Engineer: The target is the plasmid maintenance system killer protein from endosymbiont GvMRE of Glomus versiforme.

Target sequence: MTAKKLFKDKDTEKVWNRIFVKKWSPSLQKKAWEEMTTLFAFAANLNQLKTIFGTDLEKLKGRRQGQHSIRVNDQFRLCFIWETGKVYQVELVDYHKERK

Starting nanobody: QVQLVESGGGLVQAGGTLKLSCAASGSISSIGVMAWYRQAPGKQRELVASIDSDDDIAYADSVKGRFTISKDNAENTLYLRMNSLKPEDTAVYYCKAILRPRGRRESYWGQGTQVTVSS

The predicted pose of the binder on its target:
């Protein structure tokens, strides 16, 4: 598995690597990084992810059908594909701009 | 609010043993998961071991059989007993707590304790 498959885009990968991304606030990037530490730690068991994240974890519909998201704050989510105990295509997404 | 304070790190020769402690204080009755993470220089912070409120335990493959996570609910303390230590176990070890979801989920970290394993 390559780093490209784990992350959808470079900016999300930078957040994971604690490299500052100018378009996002420091608090958002810290929170998204913390959520990723939890997501990657417990990815092997989707039921455990549901228990830990509760209502912050959502299976997505529409254009993102087949993906899940974890709420990071009122505006942003981490979207990803979960498949057989593995996480792919992680992307920090501005939910207010989705599906206008 | 939850505060986490790690202790018990230090310098040890390969093959040695250390026991880490993480004392939790504050609003701790709603903690759903406690975990040890570690971070070596230039590397990502990674899960070492976790224990949830049902006492279900998970370990990273690299530490299985060598490390033991446990907790003392009466003392609100998380432990990591590390046996058969290797130089690749050298890292700052962090305690993490995740509070139960009640529409608001929060994670808390300690400041970390250094573990150094010399060959």
């Amino acid at each position: 598995m390559t780093a490209k498959k784990l992350f959808k885009d470079k900016d999300t990968e930078k957040v994971w690597n604690r490299i500052f991304v100018k378009k996002w606030s420091p608090s958002l990037q810290k929170k998204a990084w913390e959520e990723m530490t939890t997501l990657f730690a417990f990815a092997a068991n989707l039921n455990q992810l549901k228990t830990i994240f509760g209502t912050d974890l959502e299976k997505l519909k529409g254009r993102r059908q087949g993906q899940h998201s974890i709420r990071v704050n009122d505006q942003f989510r981490l979207c990803f594909i979960w498949e057989t105990g593995k996480v792919y295509q992680v992307e920090l997404v501005d939910y207010h701009k989705e599906r206008k | 609010q939850v505060q986490l304070v790690e202790s018990g790190g230090g310098l040890v020769q390969a093959g040695g043993t250390l026991k880490l402690s993480c004392a939790a204080s504050g609003s701790i009755s709603s903690i759903g998961v406690m975990a040890w993470y570690r971070q070596a220089p230039g590397k990502q912070r990674e899960l070492v071991a976790s224990i949830d409120s049902d006492d279900d335990i998970a370990y990273a493959d690299s530490v299985k059989g060598r490390f033991t996570i446990s907790k003392d609910n009466a003392e609100n303390t998380l432990y990591l007993r590390m046996n058969s230590l290797k130089p690749e176990d050298t890292a700052v070890y962090y305690c993490k707590a995740i509070l139960r979801p009640r529409g608001r989920r929060e994670s808390y970290w300690g400041q970390g304790t250094q573990v150094t394993v010399s060959s």

Analyst: Structures and outcomes here are computed rather than measured, with each substitution's effect inferred from a predicted interface.

Engineer: Numbering sequentially along each chain, what does D56I in the binder's CDR2 do?

Analyst: It ranks about the same, so the starting design stays. Neither aspartate nor isoleucine keeps a contact with the target, which may be why losing the charge matters little.

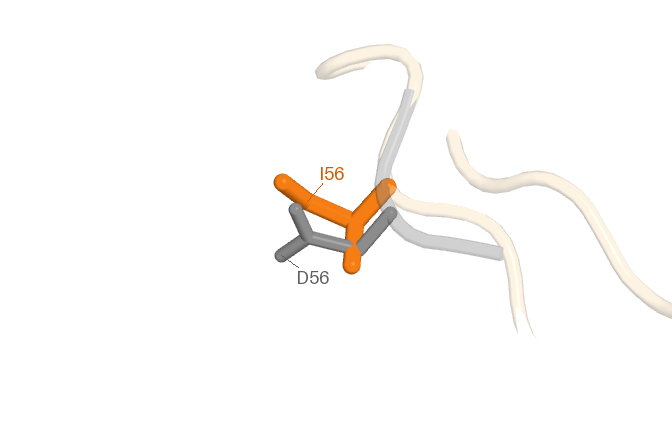
Binder D56I, with the old side chain gray and the new one orange; target residues, blue in close-ups, are too distant to be drawn. Throughout, dashed lines are the polar contacts of just the one model drawn; some don't hold up in repeat predictions, and the text doesn't count them.

Engineer: What about I28V in CDR1?

Analyst: This variant ranks higher and becomes the best design so far. Valine is one carbon smaller, but neither side chain steadily touches the target, so the contacts don't explain the gain.

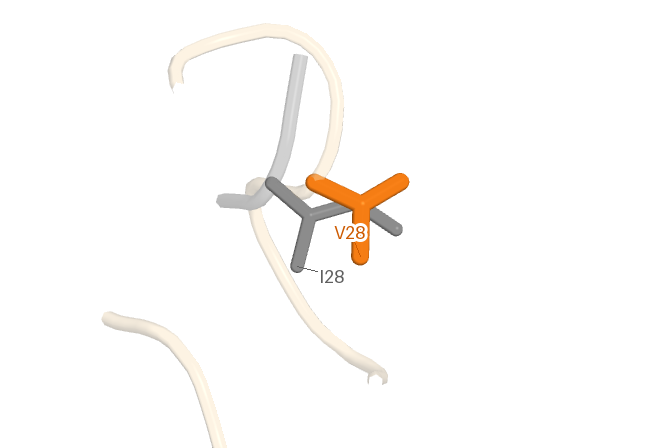
Binder I28V, with no target residue near enough to draw.

Engineer: And V33L, also in CDR1?

Analyst: It is a better predicted binder and is carried forward. Valine lies against target F42 and I52, while leucine here meets only F42. Elsewhere, binder L47 gains packing on F42, and binder R100 gains a hydrogen bond to the target's F53 backbone and a salt bridge with target D56. Binder Y37 and P101 lose their packing on target A41 and G54, respectively. The benefit may therefore be indirect, coming from a shift in how the binder sits.

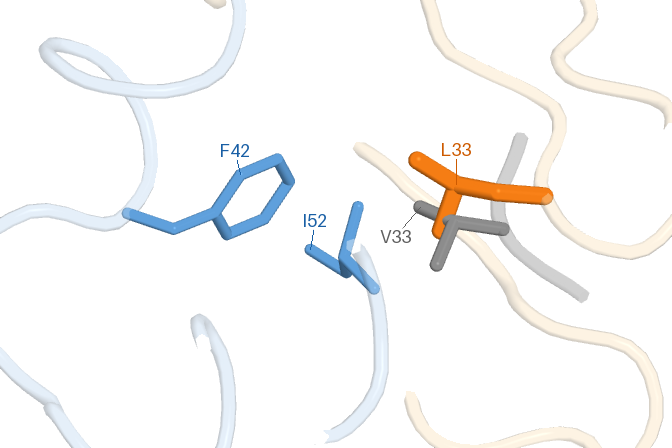
Binder V33L beside target F42 and I52.

Engineer: How does L33V+K96Y+E106Q fare, spanning CDR1 and CDR3?

Analyst: It ranks far lower and is dropped. Binder K96 hydrogen-bonds to target T37 and T38, whereas tyrosine bonds only to T38. Binder V33 touches target I52 instead of F42, and Q106 gives up a glancing contact with target K31. Also lost are binder Y37's bond to the target T37 backbone, R100's salt bridge and R105's backbone bond to target K31. A bulky ring may fit poorly beside the threonines, but no substitution can be blamed alone.

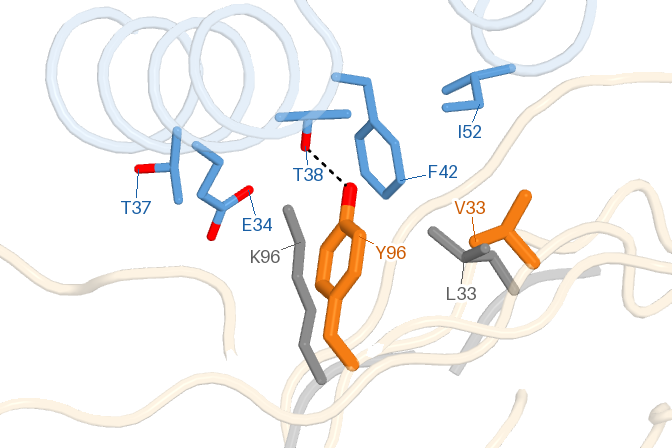
Binder K96Y and L33V with target E34, T37, T38, F42 and I52.

Engineer: What does the charge reversal R104E do in CDR3?

Analyst: The ranking hardly moves, and arginine stays. It has no lasting target contact here, while glutamate forms a salt bridge with target R71 but sits near the negative target D74. Attraction and repulsion may roughly cancel.

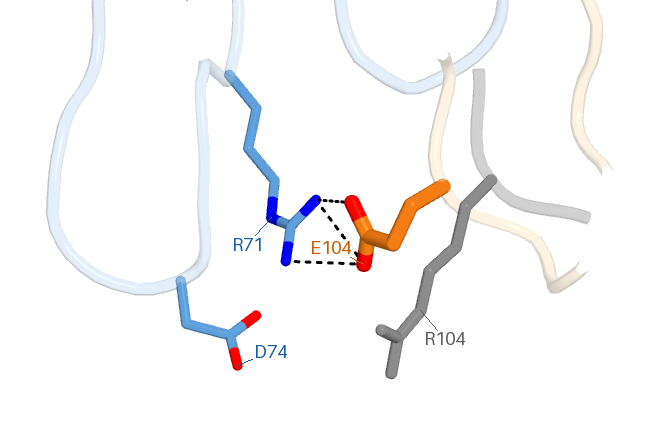
Binder R104E with target R71 and D74.

Engineer: And S107P, further along CDR3?

Analyst: That is a far poorer predicted binder, so serine stays. Serine rests against target E34, but the proline variant cannot be placed reliably on the target. Proline restricts the backbone and removes its amide hydrogen, which may distort the loop.

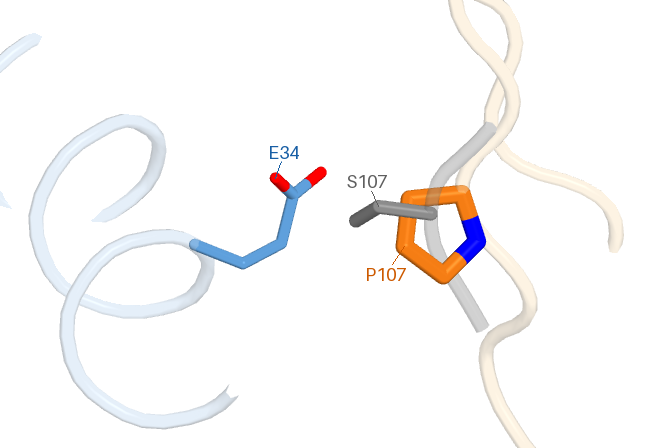
Binder S107P with target E34.

Engineer: What happens with A58T in CDR2?

Analyst: It ranks higher and joins the best design so far. Alanine makes no steady contact, whereas threonine packs against target F42 and hydrogen-bonds to target Q48. Having both a methyl and a hydroxyl plausibly suits a spot where an aromatic ring adjoins a polar amide.

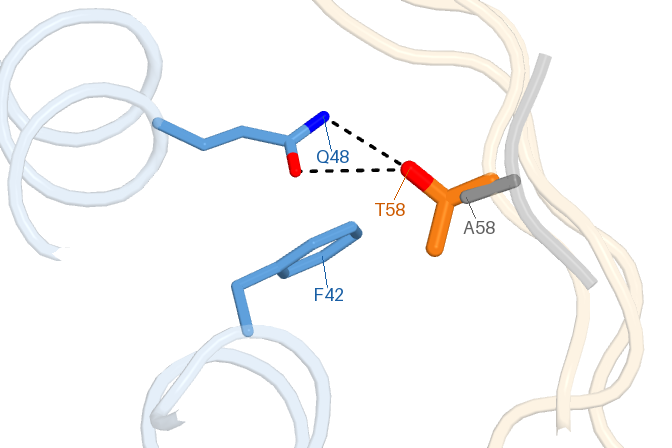
Binder A58T with target F42 and Q48.

Engineer: How about E106Y in CDR3?

Analyst: The variant ranks lower and is set aside. Neither residue holds a target contact, but binder S107 loses its packing on target E34, and binder W109 loses its hydrogen bond to that same glutamate. The cost seems to pass through these neighbours.

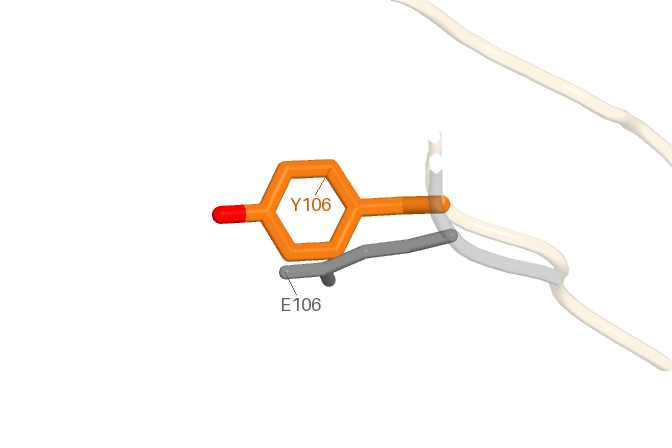
Binder E106Y, with no target residue close enough to show.

Engineer: What comes of T58M+R104K+R105G, across CDR2 and CDR3?

Analyst: It ranks far lower, and none is kept. Binder M58 still touches target F42 but loses the bond to Q48, and K104 lacks the salt bridge that R104 now makes with target D74. Binder R105 forms salt bridges with target E35 and D56, packs against F53 and D56, and makes backbone hydrogen bonds with K31 and R71; glycine only grazes the two acids. Binder R100 and S107 lose contacts too, though I98 gains one with target I52. Removing R105 is a plausible cause, but it is not isolated here.

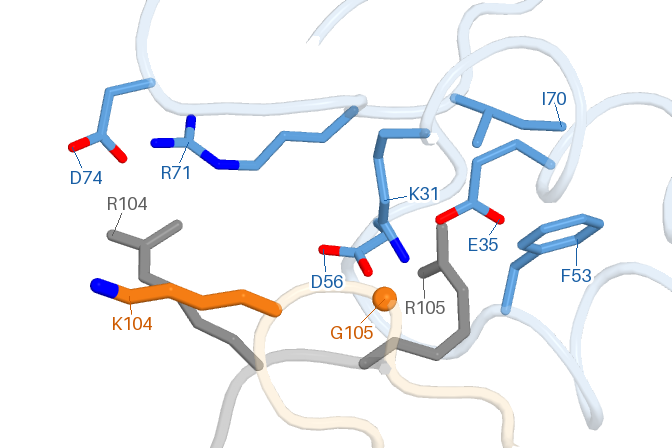
Binder R105G and R104K with target K31, E35, F53, D56, R71 and D74.

Engineer: And T58W on its own?

Analyst: Predicted binding is far poorer, so threonine remains. Tryptophan keeps neither the packing on target F42 nor the bond to Q48. Binder R100 loses its salt bridge and shifts its bond from the backbone of target F53 to that of I52, while binder R105 loses its bond to target K31. The large ring probably does not fit where threonine does.

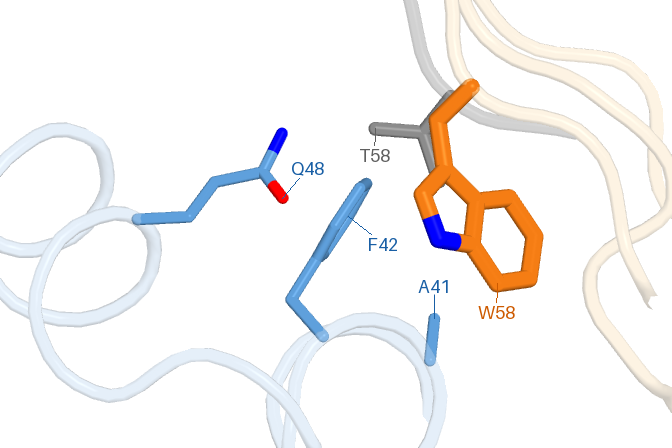
Binder T58W with target A41, F42 and Q48.

Engineer: What about T58S+R104E+E106Y?

Analyst: This combination ranks far lower and is discarded. Binder S58, lacking threonine's methyl, leaves target F42 and only brushes Q48. Binder position 104 loses its salt bridge to target D74, and Y106 has no steady partner. Binder R100 also lets go of target F53 and D56, bonding to the T51 backbone instead. Since E106Y ranks lower alone, the drop cannot be assigned just to serine.

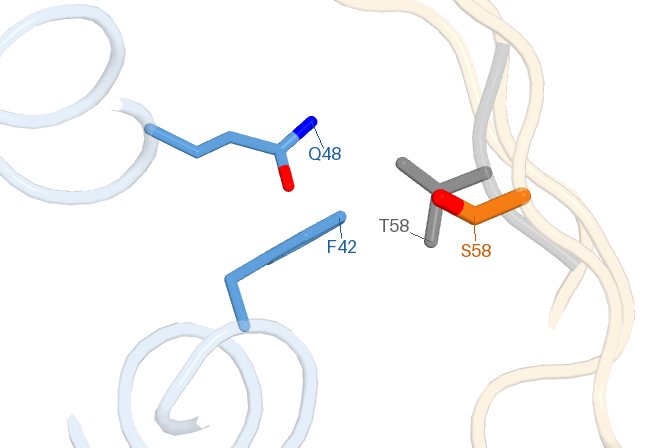
Binder T58S with target F42 and Q48.

Engineer: How does S107F do?

Analyst: It is a poorer predicted binder and is not kept. Phenylalanine spreads across target K31, E34 and E35, where serine touches only E34. However, binder R100 loses its salt bridge, and R105 trades its bond to target K31 for one to the F53 backbone. Covering charged residues with a nonpolar ring may cost more than the packing returns.

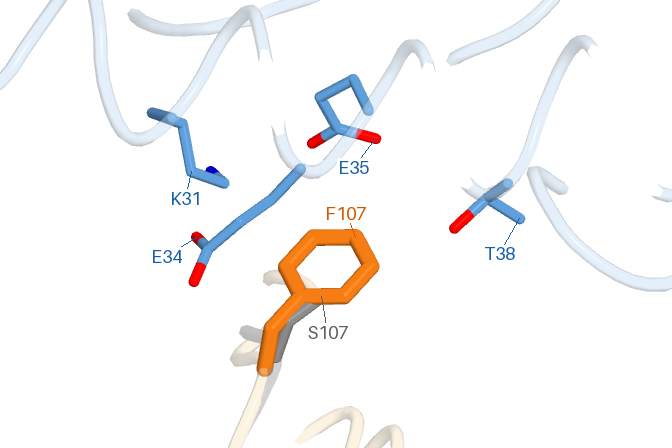
Binder S107F with target K31, E34, E35 and T38.

Engineer: What does R104E do now that the binder carries T58?

Analyst: It ranks about level, leaving the best design so far unchanged. Arginine's salt bridge with target D74 gives way to glutamate's with target R71, with D74's like charge close by. This mixed patch appears to accept either charge.

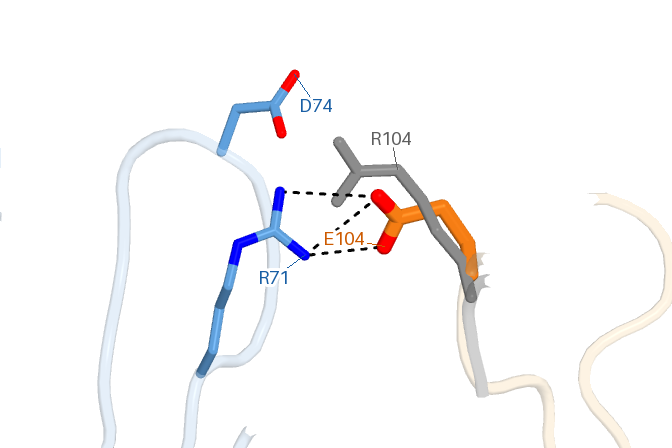
Binder R104E beside target R71 and D74.

Engineer: And D54H in CDR2?

Analyst: There is no real change in rank, so aspartate stays. Both side chains only skim target T51, suggesting a peripheral position.

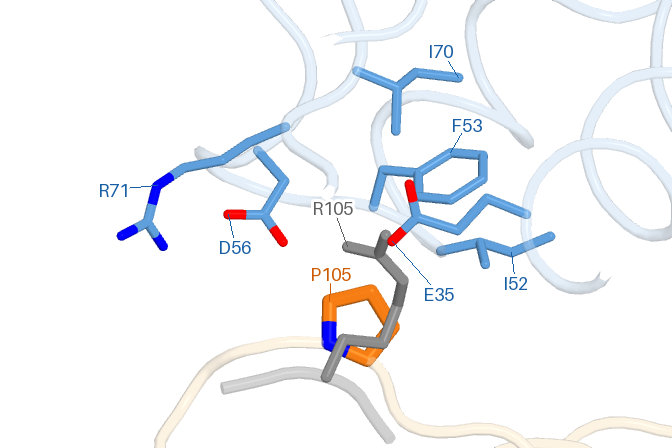
Binder D54H with target T51.

Engineer: What is the effect of R105P in CDR3?

Analyst: It ranks lower, and arginine is retained. Proline keeps the backbone bond to target K31 and the packing on F53, but loses the salt bridges to E35 and D56 and the bond to R71. Binder T58 loses its bond to target Q48, and R100 moves from target F53 and D56 to the T51 and I52 backbone. A long, positive side chain seems better suited to these acids.

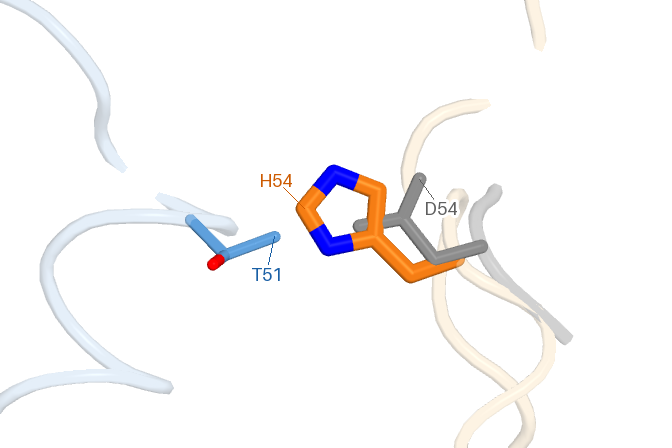
Binder R105P with target E35, I52, F53, D56, I70 and R71.

Engineer: How about L33Q+R100S+S107T, in CDR1 and CDR3?

Analyst: This is a far poorer predicted binder and goes no further. It replaces the binder leucine now touching target F42 and I52, the arginine holding target F53 and D56, and the serine against target E34. Losing hydrophobic packing and a charge pair could both matter, but the variant's placement is too uncertain to read new contacts.

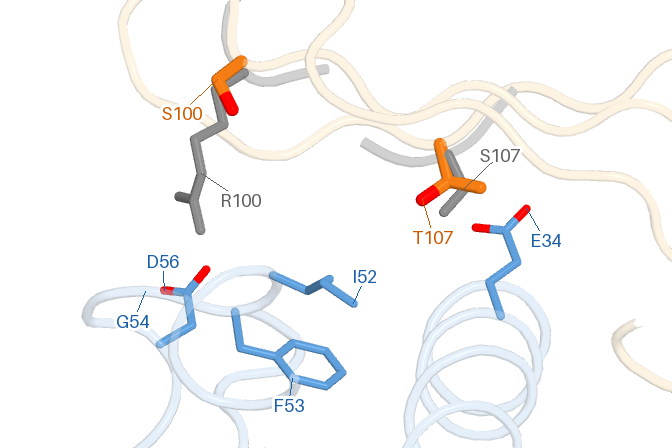
Binder R100S and S107T, laid onto the earlier design's pose, with target E34, I52, F53, G54 and D56.

Engineer: And D52N+R104E+S107H, in CDR2 and CDR3?

Analyst: It ranks higher, and all three enter the best design so far. Binder D52 grazes target Q48 and T51, while asparagine has no steady contact. Binder E104 pairs with target R71 in place of arginine's partner, D74. Binder H107 extends serine's contact with target E34 to K31 and E35, as phenylalanine does, but also hydrogen-bonds to E35. A polar ring may suit this charged surface, although no variant isolates its contribution.

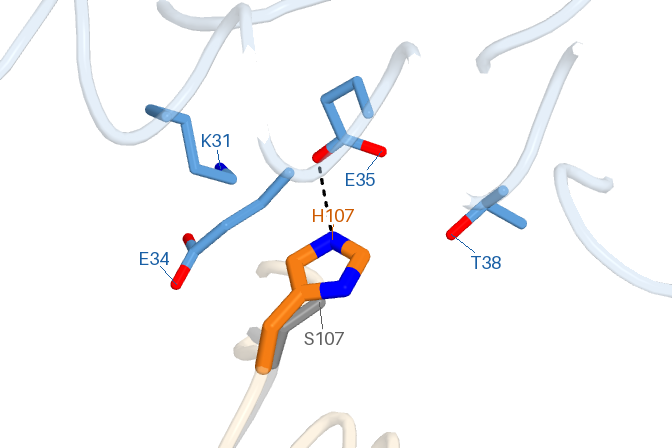
Binder S107H with target K31, E34, E35 and T38.

Engineer: What does H107K do?

Analyst: It ranks far lower, so histidine stays. Lysine lies against target E35 and forms a salt bridge with it, but leaves K31 and E34. Binder L33 loses target I52, binder T58 loses target F42, and R100's salt bridge disappears. The new charge pair apparently cannot replace the broader fit.

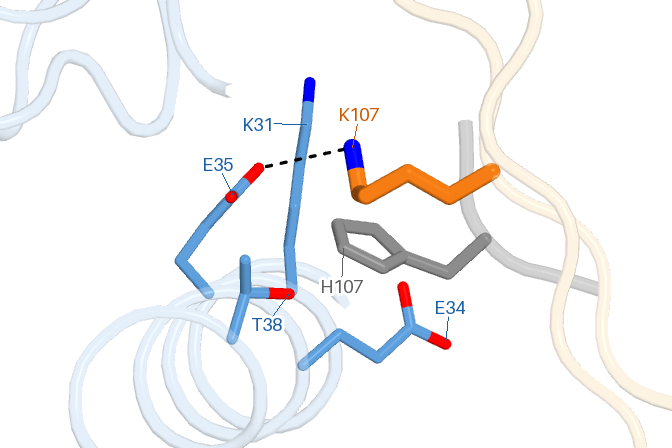
Binder H107K with target K31, E34, E35 and T38.

Engineer: Which design is best overall?

Analyst: The one carrying I28V+V33L+D52N+A58T+R104E+S107H, which ranks far higher than the start and has a confidently predicted interface.

Final sequence: QVQLVESGGGLVQAGGTLKLSCAASGSVSSIGLMAWYRQAPGKQRELVASINSDDDITYADSVKGRFTISKDNAENTLYLRMNSLKPEDTAVYYCKAILRPRGEREHYWGQGTQVTVSS

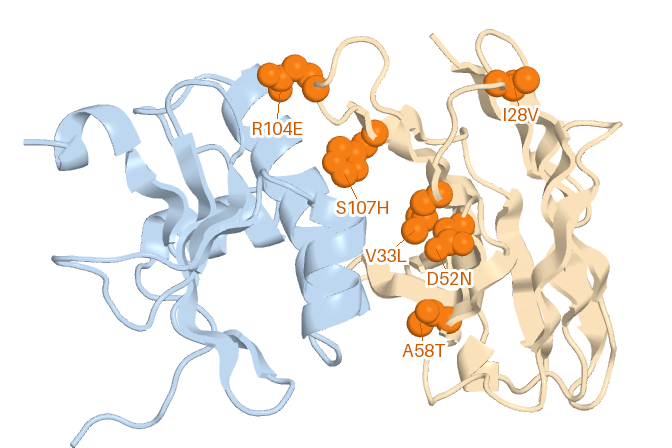
The final complex, with the target pale blue, the binder pale orange and side chains that differ from the start as orange spheres.

Engineer: What does this target want from a binder?

Analyst: The predictions favor modestly sized side chains around target A41, F42 and I52, supplied by binder L33, L47, S50 and T58, with threonine also bonding to target Q48. Binder Y37, K96 and W109 hold the target helix bearing W33, E34, T37 and T38, while binder R45 meets W33 and Q44 meets target W16 and N17. The framework residues among these are never varied, so their preferences are unknown.

In CDR3, the predictions favor arginines at 100 and 105 facing target F53 and D56, with R105 also reaching E35, and probably histidine at 107. Binder position 104 tolerates either charge, 54 and 56 are indifferent to the substitutions tried, and valine is preferred at 28 for unclear reasons. They disfavor tryptophan at 58, proline at 105, tyrosine at 106, and proline, phenylalanine or lysine at 107. Many lower-ranked variants lose the salt bridge between binder R100 and target D56, so any new contact should be weighed against what it displaces.